The target is a lysozyme from Pseudomonadota.

Target sequence: MTKEEANVAAFLKLIRFAEHHSDSDDVYFLLYGGKQRFLDTSKHPNQRIQAWGKESTAAGAYQILYPTWYEAWKKGIVTDFSKASQDKLAIEKLRSRHALGYVEQGDIDHAIPILRKEWTSLPGAAQSKMTMDEARTLFAKYLGEVAGRP

Starting minibinder sequence: QEEPESPREELQELQRQFKKFMDEAEKKGTIITAEEFNRFFKNFRKNYGNISDEEFERLKKIYAEMYKDEQEEKGYTGFDKKEYLNQ

Backbone model:
């Protein structure tokens, strides 16, 4: 695993924690609101859920909206909504927002302000409960876990 | 005041409004016409500007494709996506 790959993997864990306050792989199967699950990962579930006074089809580890998945699926970027496809969609979002380079370099101080428009759980966004200091601490922890495996 | 402040929030609102639009047509037993589809997106764009023009045109195309696929899954034939994209 390259340094760049490790930085991306650690940042994806940070997004998952920001969205779900959980390190469990179970978050890959959560619908919007975090109280219901989907089982079929052959496609995005496209289920409209009411939570927090809003309605959304956000699903999985990165709370991906159905139109986002649909576009990637039609382009052949993903063929399902597996854990691996969800990770790939998150990485594609980093790229399209021009933040992937910062994440690859471990520069989350530049990446997060760009990406909090996409994931409102990241520091500085209206719905966020995470501070920038907490994000830095978690990123360093996750990077150590990914790069320093026994 | 619940107005969208970001491209993601606008995408969520678009999805919500388009679902309502589809549900109304389904209750009448009708298919959204190309004219109605284009009018919906034109009106949405007048009220929401956080998504770039380029991204908005891509979204319109994606919604036409999604709508076509959903109607075909329900057994509707004769749908022509090009009419919804002004050709």
């Amino acid at each position: 695993m390259t340094k760049e790959e490790a930085n991306v993997a650690a940042f994806l864990k940070l997004i998952r924690f920001a969205e779900h306050h959980s390190d469990s792989d179970d978050v890959y199967f959560l619908l919007y609101g975090g109280k219901q699950r989907f089982l079929d990962t052959s496609k995005h579930p496209n289920q409209r859920i009411q939570a927090w006074g809003k309605e959304s089809t956000a699903a999985g580890a990165y709370q991906i909206l159905y139109p986002t998945w649909y576009e990637a699926w039609k382009k052949g970027i993903v063929t399902d909504f597996s854990k691996a496809s969800q990770d790939k969609l998150a990485i594609e979002k980093l790229r399209s927002r021009h933040a992937l380079g910062y994440v690859e370099q471990g520069d989350i101080d530049h990446a997060i302000p760009i990406l909090r428009k996409e994931w409102t759980s990241l520091p500085g966004a209206a719905q966020s409960k995470m501070t920038m200091d907490e994000a830095r601490t978690l990123f360093a922890k996750y990077l150590g876990e990914v790069a320093g495996r026994p | 005041q619940e107005e969208p402040e970001s491209p993601r929030e606008e995408l969520q609102e678009l999805q919500r409004q388009f679902k309502k639009f589809m549900d109304e047509a389904e209750k009448k037993g009708t298919i959204i016409t190309a004219e109605e589809f284009n009018r919906f997106f034109k009106n949405f764009r007048k009220n929401y500007g956080n998504i770039s023009d380029e991204e908005f045109e891509r979204l319109k195309k994606i919604y036409a494709e999604m709508y076509k696929d959903e109607q075909e899954e329900k057994g509707y034939t004769g749908f022509d996506k090009k009419e919804y994209l002004n050709q």

All structures and outcomes here are model predictions, and none has been tested experimentally.

In the starting design, our first baseline, binder Gln12 hydrogen-bonds to target Ser56 and rests against Leu65, while binder Met66 nestles among the target's Tyr66, Pro67 and Tyr70. In which direction does Gln12→Leu + Met66→Ile push predicted binding? Sharply downward, and the model cannot place the variant reliably. Leucine gives up a hydrogen bond, and branched isoleucine may fit less easily than flexible methionine, but either mutation could be responsible.

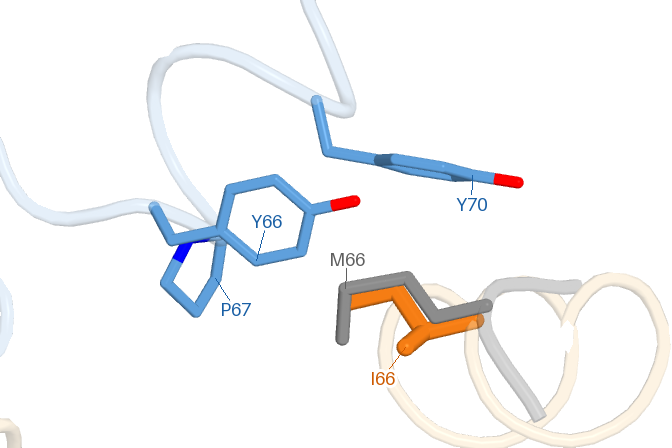
Met66→Ile beside target Tyr66, Pro67 and Tyr70, with the old side chain gray, the new one orange and target residues blue. Throughout, dashed lines are the polar contacts of just the one model drawn; the text counts only contacts that most of the models share.

Binder Glu9, in helix 1, has no steady partner, while Asp69, in helix 3, hydrogen-bonds to target Tyr70. Is predicted binding lower or higher after Glu9→Phe + Asp69→Pro? Much lower, with no dependable bound structure. Proline cannot make that hydrogen bond and tends to break helices, which makes it a suspect, though the phenylalanine may also contribute.

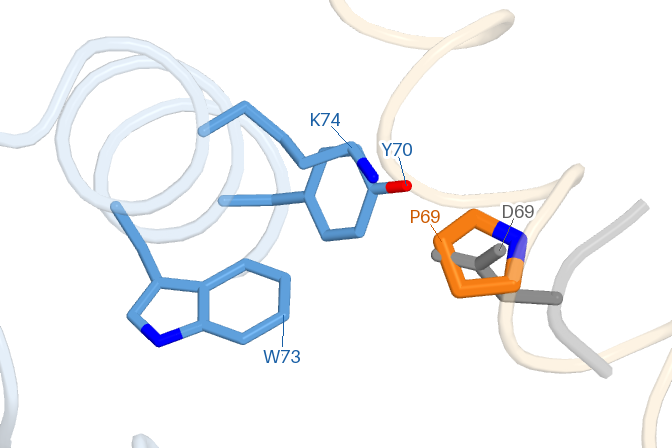
Asp69→Pro laid onto the baseline's pose, near target Tyr70, Trp73 and Lys74.

Binder Glu65 lies against target Tyr70, and this trial reverses its charge along with that of the unpartnered Glu9. With Glu9→Arg + Glu65→Arg, does the binder hold on any differently? Yes, it is predicted to lose much of its hold, and its placement becomes uncertain. The added positive charge may be unwelcome near target residues such as Lys74.

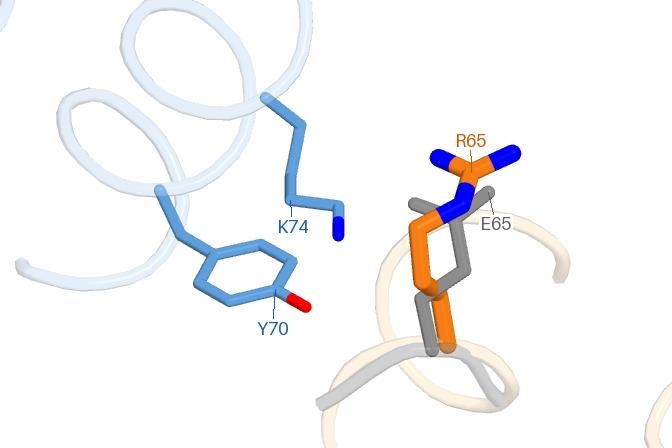
Glu65→Arg beside target Tyr70 and Lys74.

Binder Arg58, in helix 3, forms a salt bridge with target Glu71 but also sits near the target's positively charged Lys75. Is the computed effect of Arg58→Tyr on affinity positive, negative or null? Strongly negative. There is no trustworthy complex to inspect, but neutral tyrosine cannot form the bridge, which probably matters more than any relief from repulsion.

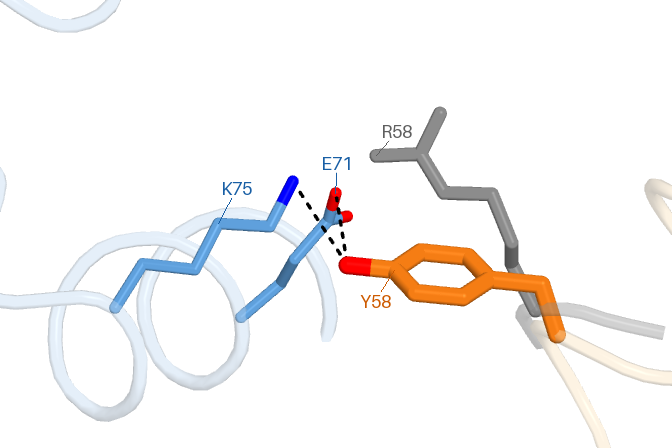
Arg58→Tyr beside target Glu71 and Lys75.

Back at binder Glu9, which lacks a partner, and Glu65, which leans on target Tyr70, is predicted binding enhanced by Glu9→Gln + Glu65→Trp? No, it is diminished, and the new contacts cannot be read with confidence. Tryptophan can stack against tyrosine, but here it may be too bulky, or the loss of either negative charge may hurt.

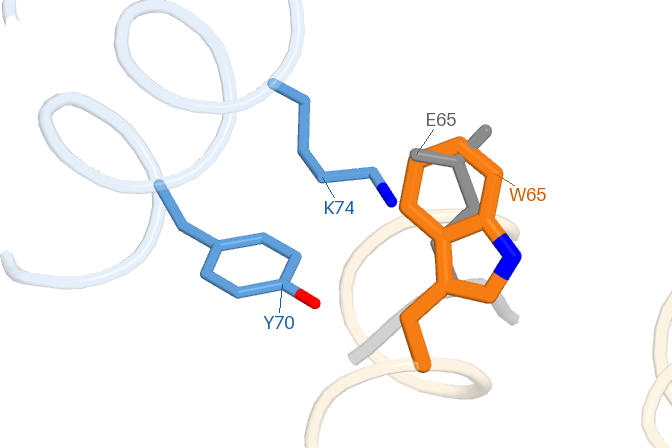
Glu65→Trp beside target Tyr70 and Lys74.

Binder Arg58 pairs with target Glu71, and binder Asp69 bonds to target Tyr70. Is Arg58→Tyr + Asp69→Ile deleterious to modelled binding? Yes, severely, and no convincing arrangement emerges. Tyr58 was already very costly alone, so we learn only that isoleucine does not rescue it. The starting design remains the baseline.

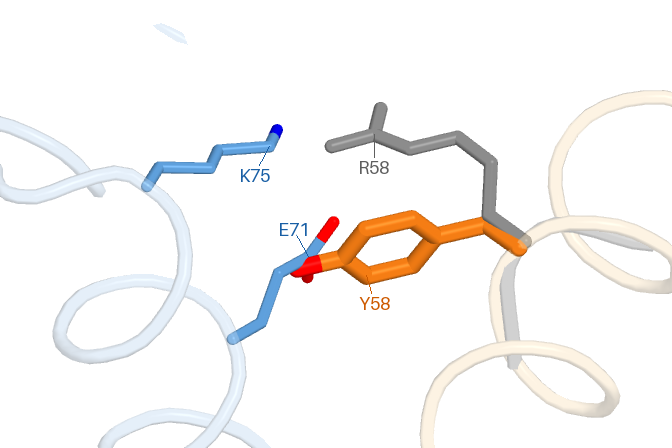
Arg58→Tyr laid onto the baseline's pose, near target Glu71 and Lys75.

Binder Gln15, in helix 1, hydrogen-bonds to target Thr57 and touches Pro67. Which way does Gln15→Glu push predicted binding? Strongly upward, and it joins the baseline. Glutamate keeps those contacts and adds target Leu65. Elsewhere, binder Glu9 gains a salt bridge to target Lys54, and binder Arg58 is no longer close to target Lys75. Glutamate has nearly the shape of glutamine but is a stronger hydrogen-bond acceptor, so it may anchor the helix more firmly at Thr57.

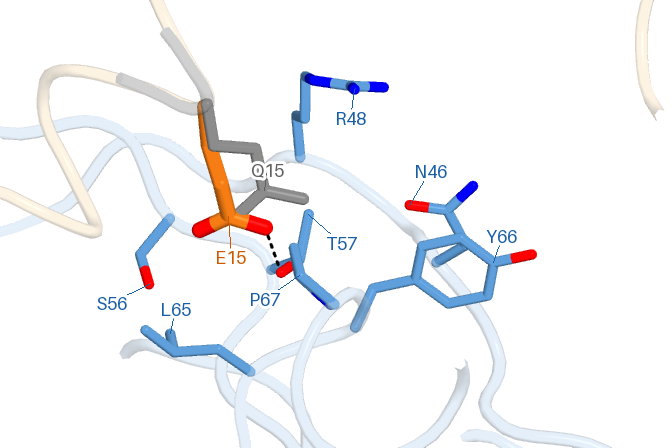
Gln15→Glu among target residues including Arg48, Ser56, Thr57, Leu65 and Pro67.

Binder Gln12 bonds to target Ser56 and touches Leu65, while binder Lys19 lies against the like-charged target Arg48. Is computed binding lower or higher after Gln12→Phe + Lys19→Thr? Lower. Phenylalanine contacts the target's Tyr32, Ser56 and Leu65 but loses the hydrogen bond, while threonine touches Arg48 without the repulsion. Covering the serine's hydroxyl without offering it a partner could explain the drop, although the two mutations are not separated.

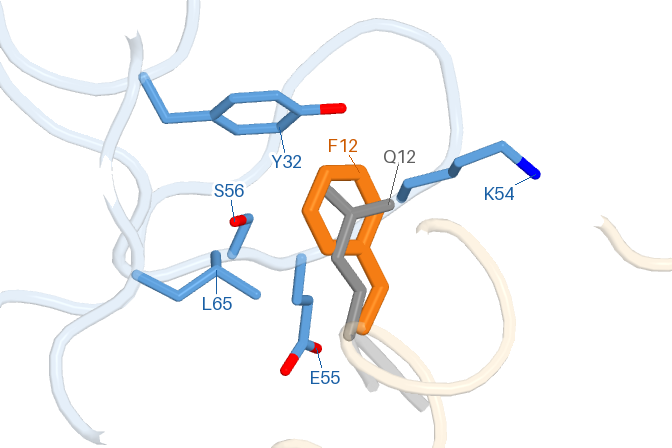
Gln12→Phe among target residues including Tyr32, Ser56 and Leu65.

Binder Ile62, in helix 3, sits against target Tyr70 and Glu71. If we swap in Ile62→Thr, does the binder hold on any differently? Not really, the model predicts, so isoleucine stays. Threonine keeps Glu71 and trades Tyr70 for target Pro67, while binder Glu55 gains a salt bridge to target Arg97. This spot apparently does not need a wholly hydrophobic side chain.

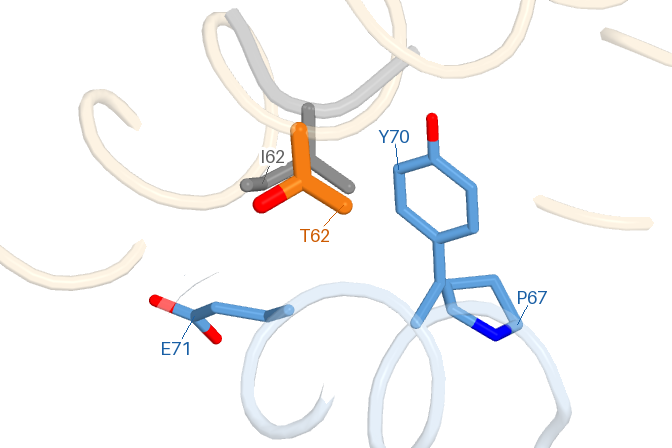
Ile62→Thr beside target Pro67, Tyr70 and Glu71.

Binder Glu15 now hydrogen-bonds to target Thr57 and touches Leu65 and Pro67. Is the predicted effect of Glu15→Leu on affinity positive, negative or null? Very negative, leaving the binder without a reliable position. Leucine might suit those nonpolar neighbours, but its side chain cannot hydrogen-bond. The results for glutamine, glutamate and leucine together suggest that a strong acceptor is what counts here.

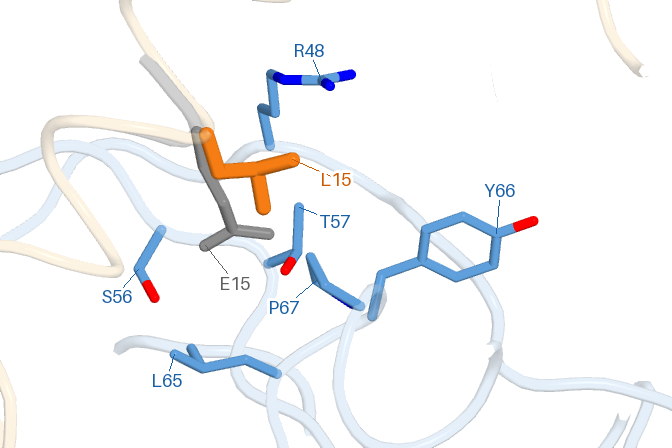
Glu15→Leu laid onto the baseline's pose, near target residues including Ser56, Thr57, Leu65 and Pro67.

Binder Pro7, early in helix 1, only grazes target Arg97, and binder Lys19 still faces target Arg48. Is predicted binding enhanced by Pro7→Val + Lys19→Phe? Yes, and both mutations enter the baseline. Valine brushes target Arg97 and Lys117, while phenylalanine lies against target Arg48 and Thr57. Binder Arg8 gains a backbone-to-backbone hydrogen bond with target Lys117 and contact with Thr120, and binder Glu15 bonds to the backbone of Thr57. An aromatic ring likely suits arginine better than another positive charge does, and removing proline may let the helix settle, but neither mutation can take sole credit.

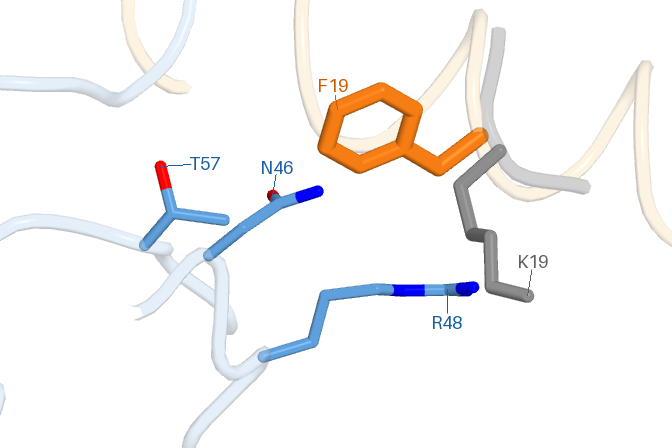
Lys19→Phe beside target Asn46, Arg48 and Thr57.

In this baseline, binder Leu11 makes only glancing contact with target Leu65. Is Leu11→Lys deleterious to predicted binding? Yes, severely. Lysine forms a salt bridge with target Glu118 but lands near the target's Lys93 and Arg97, and binder Phe19 loses touch with target Thr57. Repulsion, plus the cost of drawing a charge out of water, probably outweighs the bridge. A residue with little contact can still have demanding surroundings.

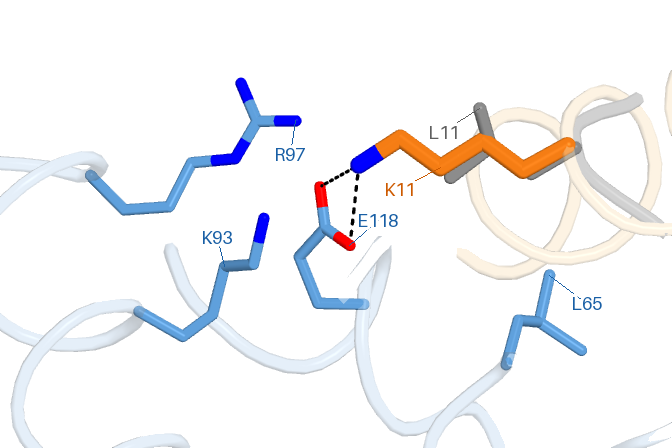
Leu11→Lys among target Leu65, Lys93, Arg97 and Glu118.

Binder Glu5 hydrogen-bonds to the backbone of target Ala126, and binder Met66 covers target Tyr66, Pro67 and Tyr70. In which direction does Glu5→Val + Met66→Trp push modelled binding? Downward. Valine gives up Ala126 and just skims target Lys117, while tryptophan touches the same residues as methionine. The lost bond may be the cause, or the larger ring may fit less comfortably.

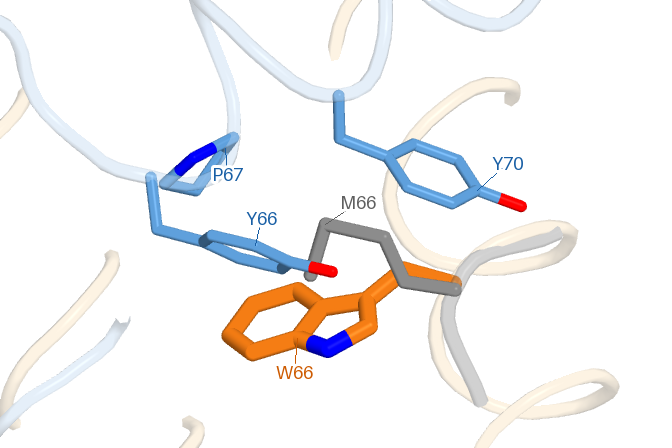
Met66→Trp beside target Tyr66, Pro67 and Tyr70.

Binder Arg16, in helix 1, rests on Glu55 in a target strand. Is predicted binding lower or higher after Arg16→His? Essentially the same, so arginine stays. Histidine touches target Lys54 and bonds to the backbone of target Glu55, and binder Glu13 gains a salt bridge to Lys54. However, binder Asp23 comes near that like-charged Glu55, and binder Asp69 loses a bridge to target Lys74. The gains and losses plausibly cancel.

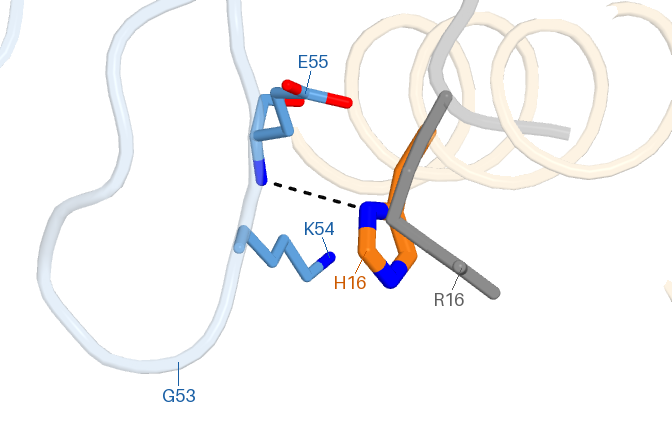
Arg16→His beside target Gly53, Lys54 and Glu55.

Binder Lys81 sits in helix 4, with no lasting target contact. With Lys81→Leu, does the binder hold on any differently? Not in the prediction, and the baseline stands. Leucine finds no partner either, as expected so far from the interface. A hydrogen bond from binder Glu9 to target Gln127 disappears at no evident cost.

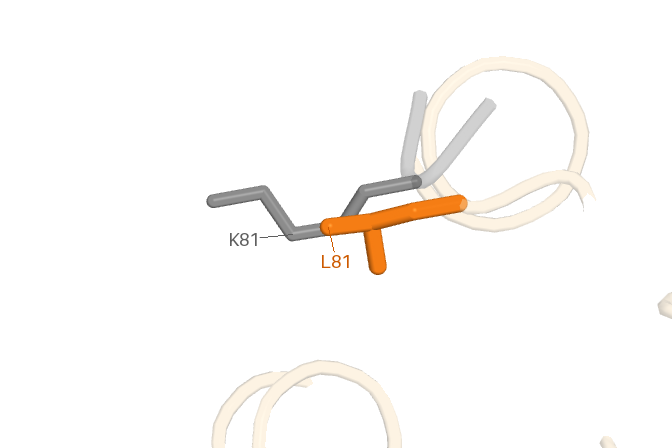
Lys81→Leu, with no target residue close enough to draw.

Binder Lys68 belongs to helix 3 but, unlike its neighbour Asp69, has no steady target partner. Is the computed effect of Lys68→Arg on affinity positive, negative or null? About null, and the mutation is not kept. Arginine preserves the charge and also fails to engage the target. Binder Glu9 again loses target Gln127, suggesting that this bond contributes little.

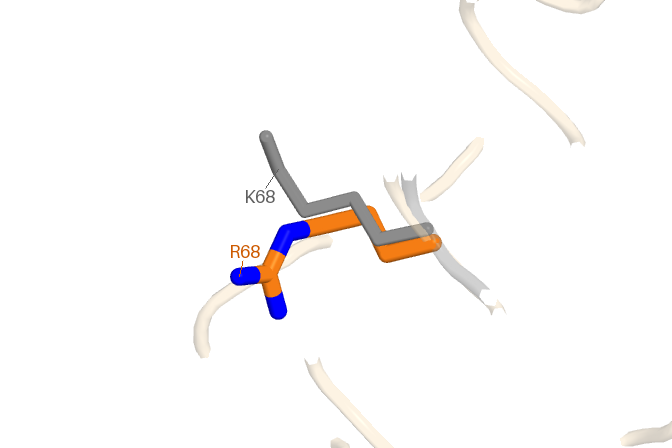
Lys68→Arg, with no target residue near enough to show.

Binder Arg8 hydrogen-bonds to the backbone of target Gln63, lies against Leu65 and Thr120, and shares a backbone bond with target Lys117. Is predicted binding enhanced by Arg8→Gln? No, it is diminished. Glutamine keeps the Lys117 bond and touches target Glu118 but loses the other contacts. It is probably too short to reach where arginine's hydrogen-bonding tip does.

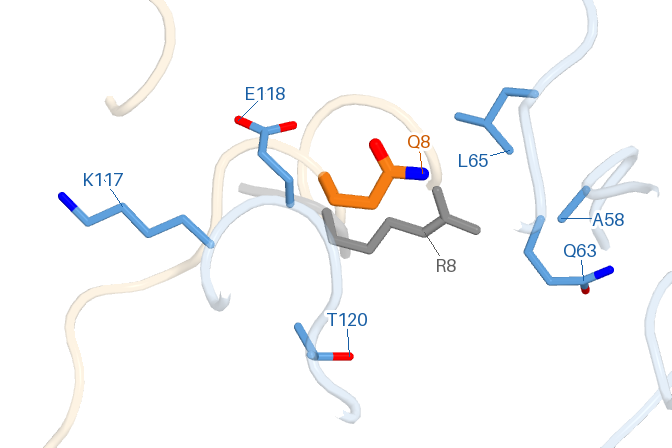
Arg8→Gln among target residues including Gln63, Leu65, Lys117, Glu118 and Thr120.

The baseline thus keeps Arg8 reaching to target Gln63, and Met66 against target Tyr66, Pro67 and Tyr70. Is Arg8→Gln + Met66→Ala deleterious to modelled binding? Yes, greatly. Glutamine now touches only target Glu118, and alanine only target Tyr70. Since Arg8→Gln alone costs less, shrinking Met66 appears to add damage, likely by leaving a hydrophobic patch poorly covered.

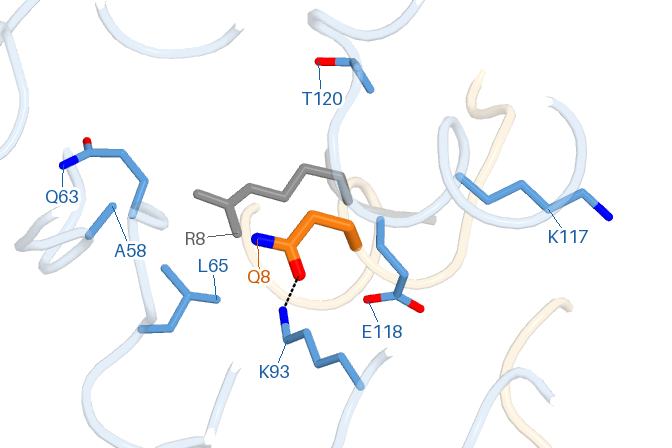
Arg8→Gln in the double mutant, among target residues including Gln63, Leu65, Lys117 and Glu118.

The best design overall carries Pro7→Val + Gln15→Glu + Lys19→Phe. It is predicted to bind far better than the starting design, and its interface is modelled with confidence.

Final sequence: QEEPESVREELQELERQFFKFMDEAEKKGTIITAEEFNRFFKNFRKNYGNISDEEFERLKKIYAEMYKDEQEEKGYTGFDKKEYLNQ

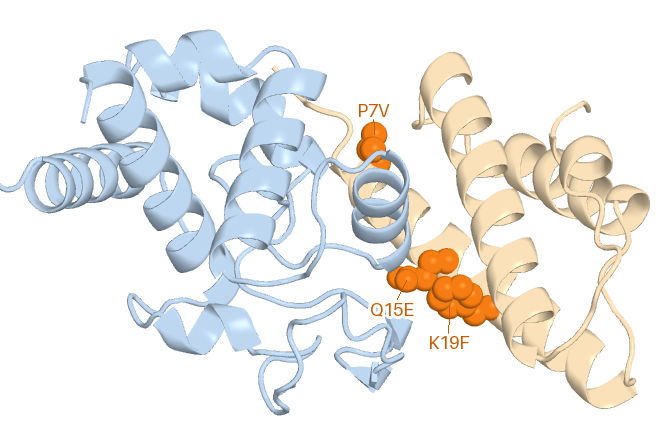
The final complex, with the target pale blue, the binder pale orange and side chains that differ from the start as orange spheres.

Against this target, the predictions favor an interface carried by binder helices 1 and 3. On helix 1, they prefer a long hydrogen-bond donor, arginine, at position 8 for the backbone of target Gln63, and a strong acceptor, glutamate, at 15 for target Ser56 and Thr57. Paired mutations more tentatively support valine at 7, polar glutamine at 12 and an aromatic ring at 19 against target Arg48.

On helix 3, they favor arginine at 58 to pair with target Glu71, and flexible, hydrophobic methionine at 66 over target Tyr66, Pro67 and Tyr70. The acidic residues at 65 and 69, which meet target Tyr70 and Lys74, look worth keeping, though neither was changed alone. Binder positions 16, 62, 68 and 81 tolerate the substitutions tried. The predictions argue against a positive charge at 11, near target Lys93 and Arg97, and against trading well-placed hydrogen bonds or salt bridges for hydrophobic bulk.